# Designing a minibinder against a Chloroflexota flavin reductase

An arginine on a loop, right beside a glutamate, puts opposite charges side by side at this site on a flavin reductase from a Chloroflexota bacterium. The binder is a 71-residue miniprotein that meets the site mainly through its first helix and the loop before it.

Target sequence: MYRVEVDTEKGVCMPVDDATFRKTMGSFVSGVTVVTTVYDNVRYGMTVSSFCSLSLQPQLLLVCLNSTLPTYNAILKSGKFGVSILAAHQAHLSQRFASREIDKFAGVAWSSGSLGMPLIDDCCTTIECNLAHVLPGGDHAIVVGALMHATTNDHEPLVYAQGAYRQIV

Starting binder: SSLFGFESDFFMYFMIERIMNLIDEYLEENGYKSLKDGVSLKKLLKFVRKEGVEISEEDFEDVVKEYEKER

This is the structural model for those sequences.
């Protein structure tokens, strides 16, 4: 069971303001992913930078998903999800899947994986997972996936830090 | 609420910080005290986009509203 680190009654320090928190957490460089699923013949997807490896045996990864959003709820229902690690040339897709567009997949080059997950074409890596665990984390949930399939390509990854796309030199 | 309904984990939350800092930079460089000084939002968006931000006009207007609340 995961414990919330800050209790409003006993953990009250002066929290940083939103601007400071954004700057602080944004300084940690990351890749950018699109997390996808399908439920009841509807495709869902959202942009996620909070991706990391979790376990070697069994092979587990995690993503942190806003638990109020449609993609999160669809993953709980389907029990499966895809992860597409975006390439440097795909910055526009990171904006598209973060947007409030009704049909994010329209005009997007994607393919269905072996588990039926929508996977972005021509990215660095695609992964399909069975849902393993869901742990509370405040307004986000830690969504743990058991890795079932993965394919990698030889592309420069999309890099994100300080609210900006960065180049690897 | 619609501003913070982006379909992302923290990705757009961090992008909002960058955009607000770019607005500050634009105001300072052009001698404005605030957005109320007759700042052209179209020119401001053009500046933000030149700095590598890919954002729709509608979403940018939402960020500007939050900027005015925060700063």

All structures and outcomes here are computed predictions, not measurements. Each round makes substitutions in the template, the best binder so far, and is judged against it.

## Round 1: Y13M

Y13M leaves predicted affinity about level. Binder Tyr13, in the first helix, hydrogen-bonds to target Asp18 and rests against Phe21 and Arg22. Methionine loses the bond, keeps the packing and reaches target Met25, perhaps an even trade. The template stays.

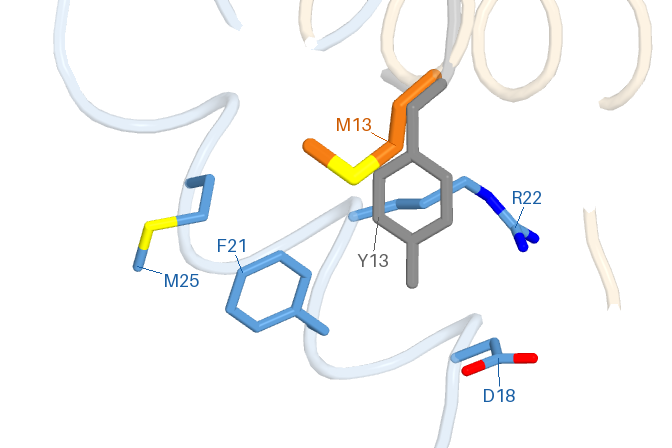
Y13M near target Asp18, Phe21, Arg22 and Met25, with the old side chain gray, the new one orange and target residues blue. Only one of the repeated predictions is pictured each time, with dashes for its possible hydrogen bonds; the discussion ignores those that don't recur across predictions.

## Round 2: D9N+F14G

D9N+F14G is inferior by the score, and the model cannot place it reliably. In the template, Asp9 hydrogen-bonds to target Ser49 and Ser50, while Phe14 covers target Arg22, Met25 and Gly26. Either the lost charge or the lost ring could be responsible, and glycine may also loosen the helix.

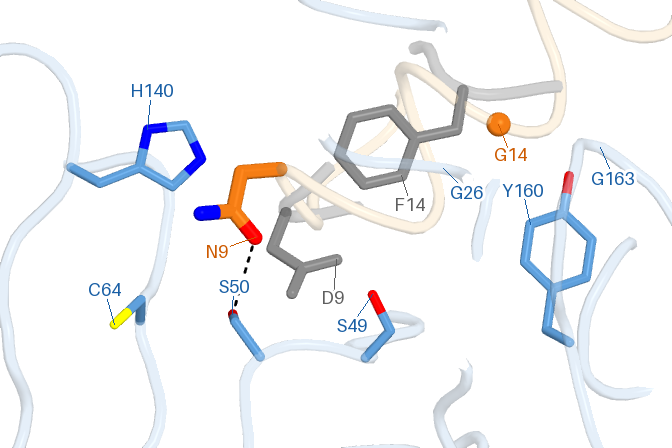
D9N+F14G with target Gly26, Ser49, Ser50 and His140.

## Round 3: E17I

E17I is predicted to diminish binding. Glu17, in the binder's first helix, forms a salt bridge with target Arg22. Isoleucine cannot pair with that charge, which may explain why no dependable pose emerges.

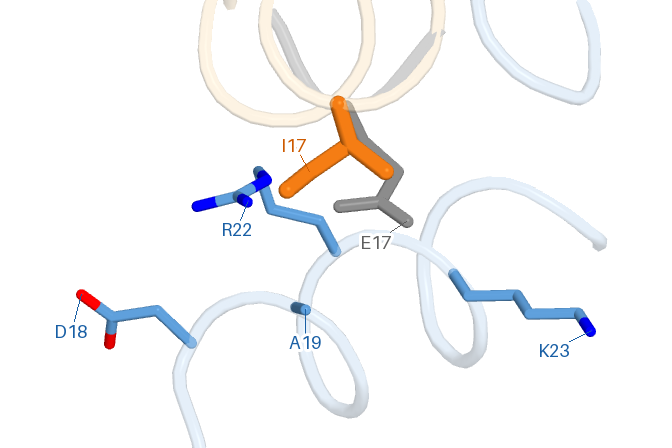
E17I near target Ala19 and Arg22, with the variant laid onto the earlier pose.

## Round 4: L3F+E7A+Y13G

With L3F+E7A+Y13G, predicted affinity falls and the placement becomes uncertain. Binder Leu3 has no consistent contact to lose, but alanine removes Glu7's salt bridge to target Lys104, and glycine strips away Tyr13's packing. Their effects cannot be separated.

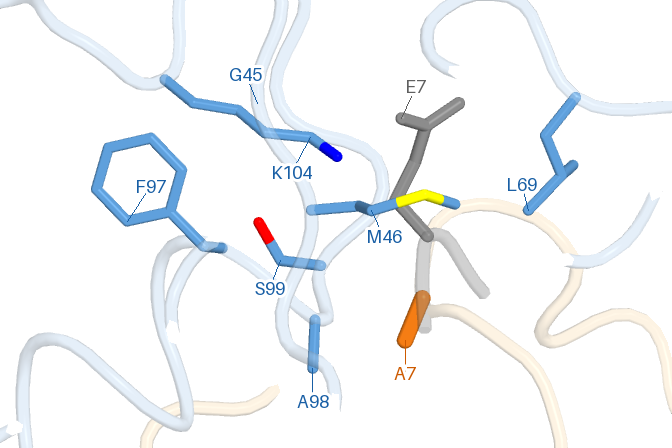
E7A with target Met46, Leu69, Ala98 and Lys104.

## Round 5: D59N

D59N is more likely to bind, by the model. Asp59, in the binder's third helix, trades its salt bridge with target Arg100 for an asparagine hydrogen bond to target Glu101. An amide can donate hydrogen bonds and escapes repulsion by the glutamate, which may outweigh the lost pairing. This becomes the template.

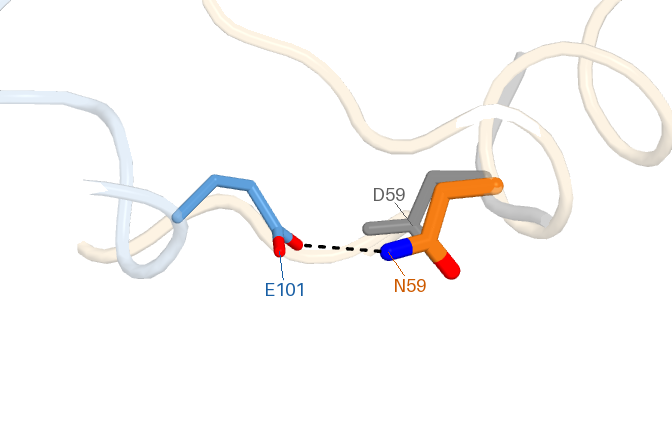
D59N beside target Glu101, with the old binder laid onto the new pose.

## Round 6: F6R+F10M

Predicted affinity falls with F6R+F10M. In the binder's leading loop, Phe6 lies against target Ala98, whereas arginine finds no stable partner. Binder Met10 keeps target His140 but loses Phe21. The pose shifts and binder Glu7 loses its bridge to target Lys104, a possible part of the cost. Neither substitution is kept.

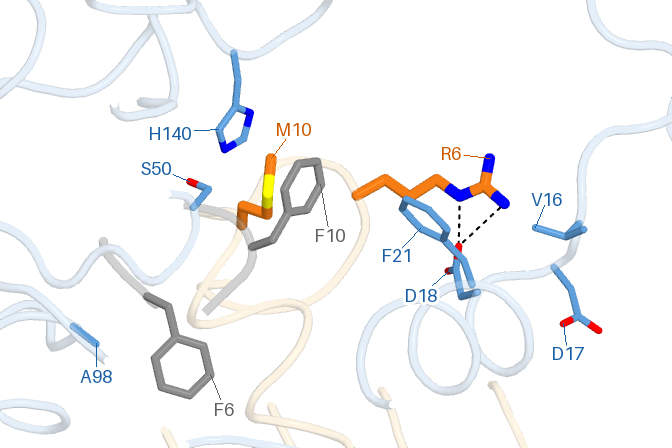
F6R+F10M with target Phe21, Ala98 and His140.

## Round 7: Y13K+M15Y

Y13K+M15Y is far inferior by the score, with no trustworthy pose. Lysine puts a positive charge where binder Tyr13 meets target Phe21 and Arg22. Tyrosine replaces the flexible binder Met15, which touches target Gln95. Repulsion or crowding could each contribute.

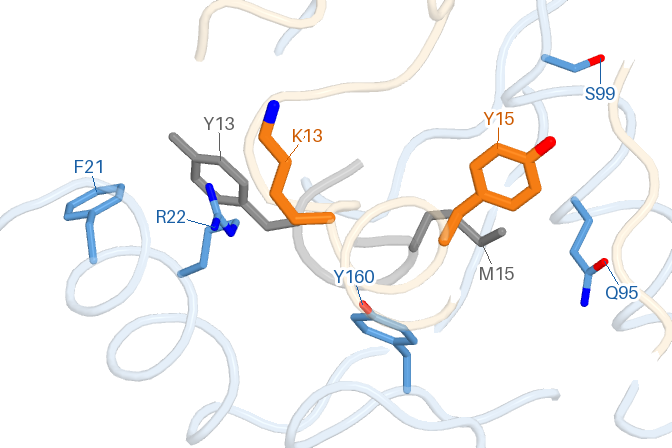
Y13K+M15Y with target Phe21, Arg22, Gln95 and Tyr160.

## Round 8: E7R+F11L+N59S

E7R+F11L+N59S is predicted to diminish binding sharply, and its position on the target is unresolved. It reverses the charge facing target Lys104 and shortens the side chain that bonds to target Glu101. It also removes the binder's Phe11 ring from a pocket lined by target Val32, Thr47, Ala98 and Tyr160. No single loss can be blamed.

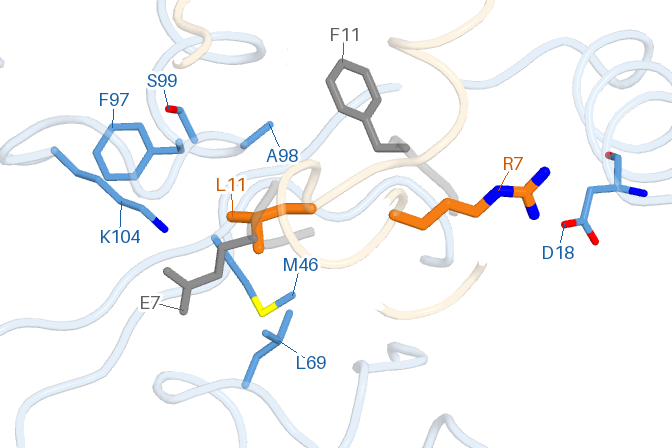
E7R and F11L near target Phe97, Ala98 and Lys104, with the variant laid onto the earlier pose.

## Round 9: L3M

L3M makes little difference to predicted affinity. Binder Leu3 only grazes target Asn66. Methionine reaches target Leu69, but binder Phe10 loses touch with target His140. This end of the loop seems peripheral, and the template is unchanged.

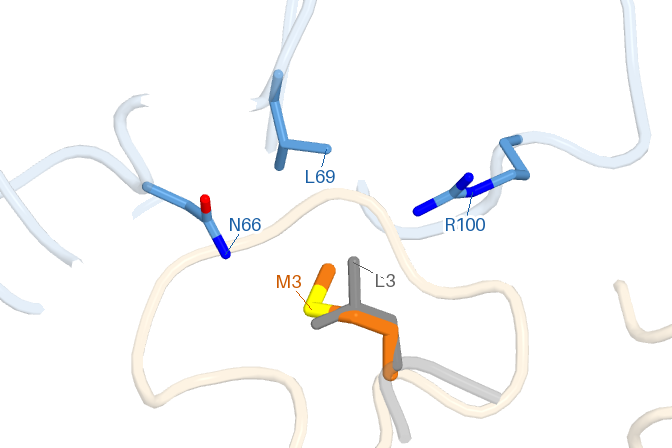
L3M with target Asn66, Leu69 and Arg100.

## Round 10: E54Y

E54Y is predicted to boost binding. Glu54, on a binder loop, touches target Ser99 and Ile102. Tyrosine keeps both, along with the backbone hydrogen bond to Ser99, and extends over target Gln95 and Arg96. The broad ring probably covers this surface better than a carboxylate does. It joins the template.

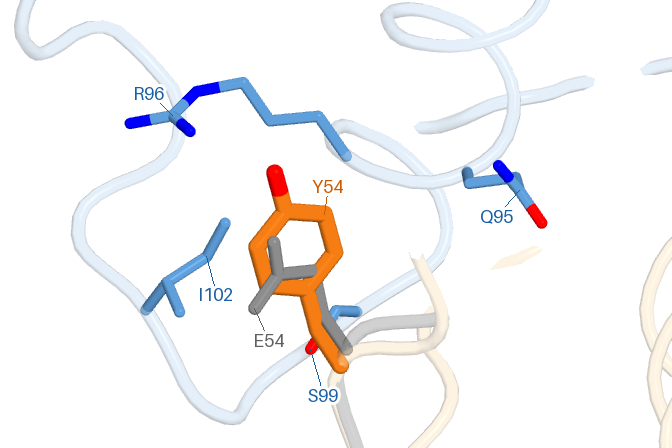
E54Y with target Gln95, Arg96, Ser99 and Ile102.

## Round 11: Y13M+F14Q+V53D

Y13M+F14Q+V53D is superior by the score. Binder Met13 again adds target Met25 to its contacts. Phe14, which in this template lies against target Tyr160 and Gly163 through Tyr165, gives way to a glutamine touching Gly26 and Tyr160. Binder position 53 stays marginal, brushing target Gly163 and Ala164 instead of Gln95.

The pose shifts, so the gain may reflect a better overall seating. Y13M alone was neutral on the starting binder, and no member of this trio can be singled out. All three carry forward.

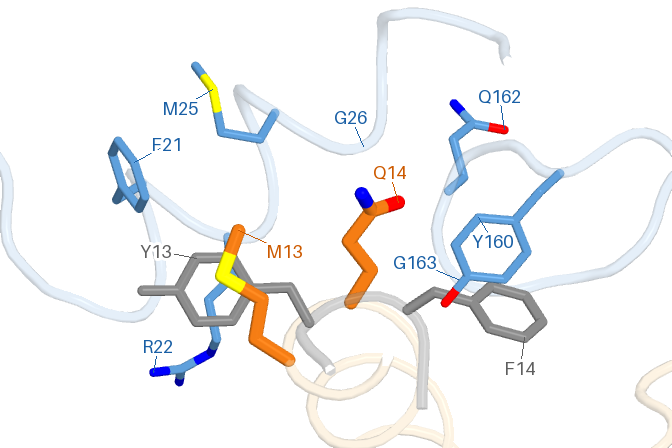
Y13M and F14Q with target Phe21, Met25, Gly26 and Tyr160.

## Round 12: N59D

N59D is much less likely to bind, by the model. Binder Asn59 now hydrogen-bonds to the side chain and backbone of target Gln95 and touches Ser99. Aspartate gives these up to restore the bridge to target Arg100. As in round 5, a hydrogen-bond donor appears more useful here than a charge, and asparagine stays.

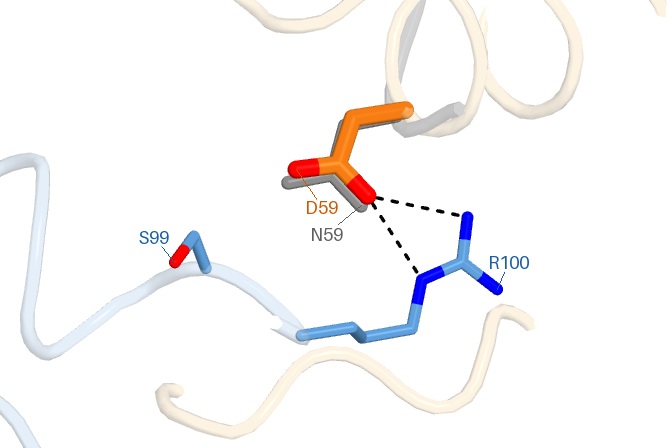
N59D with target Ser99 and Arg100, with the old binder laid onto the new pose.

## Round 13: N21D

Predicted affinity falls with N21D. Asn21, in the binder's first helix, has no lasting target contact, and aspartate only skims target Lys23. Distant contacts rearrange, notably around binder Glu7, but they offer no clear explanation. The substitution is dropped.

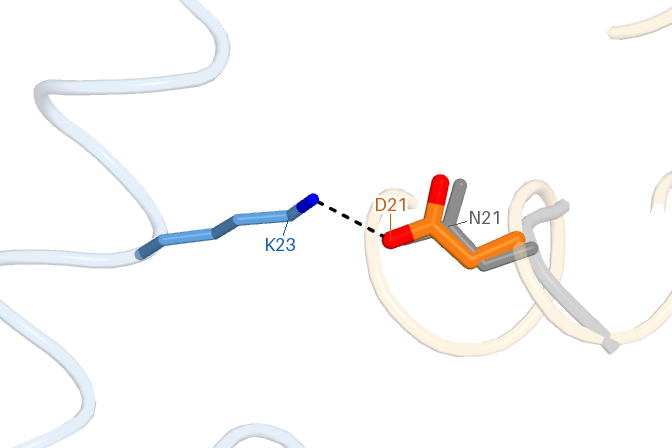
N21D near target Lys23.

## Round 14: F6R+F10M

On this template, F6R+F10M is predicted to boost binding. Like Phe6 before it, binder Arg6 lies against target Arg100, now despite their like charges, and it adds a hydrogen bond to the target's Ala98 backbone. Binder Met10 retains target His140.

The same pair lowered predicted affinity in round 6. Here arginine finds a partner, and Phe10 has no contact with target Phe21 left to lose, so the intervening changes plausibly make the difference. Both substitutions enter the template.

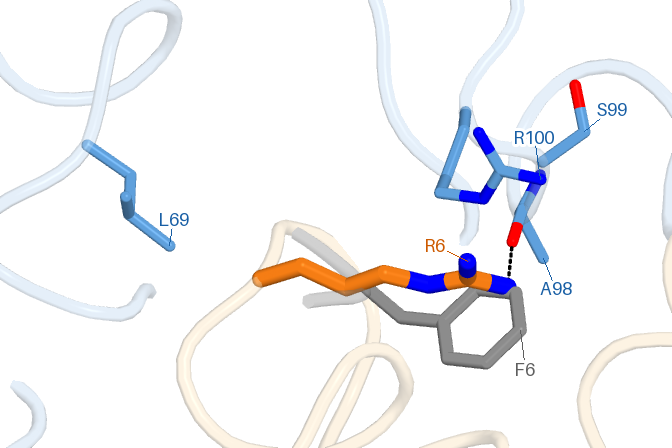
F6R with target Leu69, Ala98, Ser99 and Arg100.

## Round 15: M10L+F11Y+E17L

M10L+F11Y+E17L makes predicted affinity fall steeply. Binder Leu10 still touches target His140. Binder Tyr11 hydrogen-bonds to target Ser94 and Tyr165 but loses phenylalanine's packing on Val32 and Ser49. Binder Leu17 reaches target Lys23 and Gln162 while forfeiting the Arg22 salt bridge. That loss echoes round 3, though the added hydroxyl may also fit the pocket poorly.

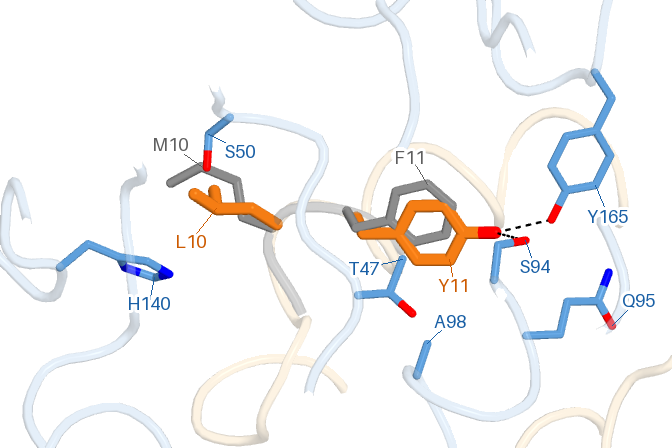
M10L and F11Y with target Thr47, Ser94, His140 and Tyr165.

## Round 16: E7K

By the score, E7K is far inferior. Binder Glu7 pairs with target Lys104, hydrogen-bonds to Thr71 and nestles against Met46, Leu69 and Pro70. Lysine holds none of these, and neighboring binder Ser8 loses its bonds to target Thr47 and Phe97. The reversed charge probably unseats this part of the loop.

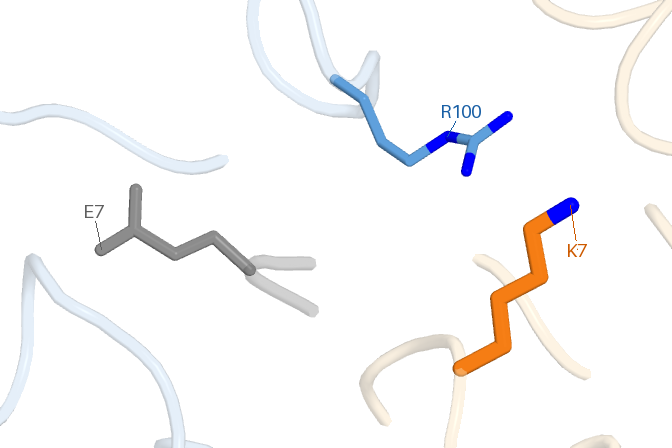
E7K near target Arg100, with the old binder laid onto the new pose.

## The resulting design

The best design comes from round 14 and carries F6R+F10M+Y13M+F14Q+V53D+E54Y+D59N. It is far superior to the starting binder by the score, and its interface is predicted with confidence.

Final binder: SSLFGRESDMFMMQMIERIMNLIDEYLEENGYKSLKDGVSLKKLLKFVRKEGDYISEENFEDVVKEYEKER

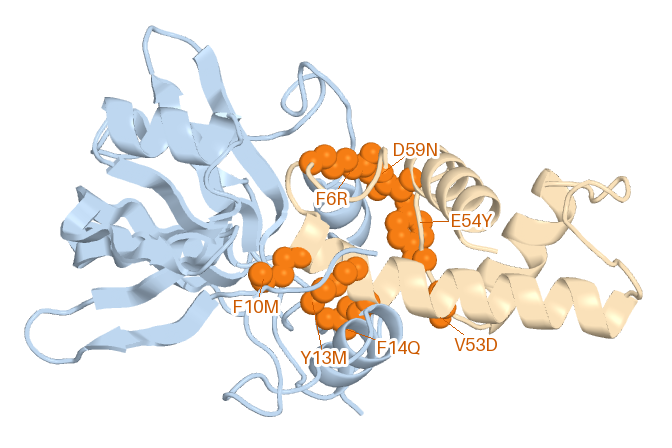
The whole final complex, with the target pale blue, the binder pale orange and side chains that differ from the start as orange spheres.

## What this target wants

The predictions favor glutamate at binder positions 7 and 17, facing target Lys104 and Arg22. At binder position 59 they favor a neutral amide, which bonds to target Gln95 in the final model. At position 54 they favor tyrosine, which ends up against target Ala91, His92, Gln95 and Tyr165.

Binder Phe11 fills the pocket around target Val32, Thr47 and Tyr160, flanked by Met15 and by the hydrogen bonds of Ser8 and Asp9. These look worth keeping, although none is tested alone. Binder position 13 accepts tyrosine or methionine against target Phe21, while the value of Arg6 with Met10 depends on the surrounding design.

The predictions argue against lysine at binder position 7, a hydrophobic replacement at 17, and aspartate at 21 or 59, even though Asp59 offers a salt bridge to target Arg100.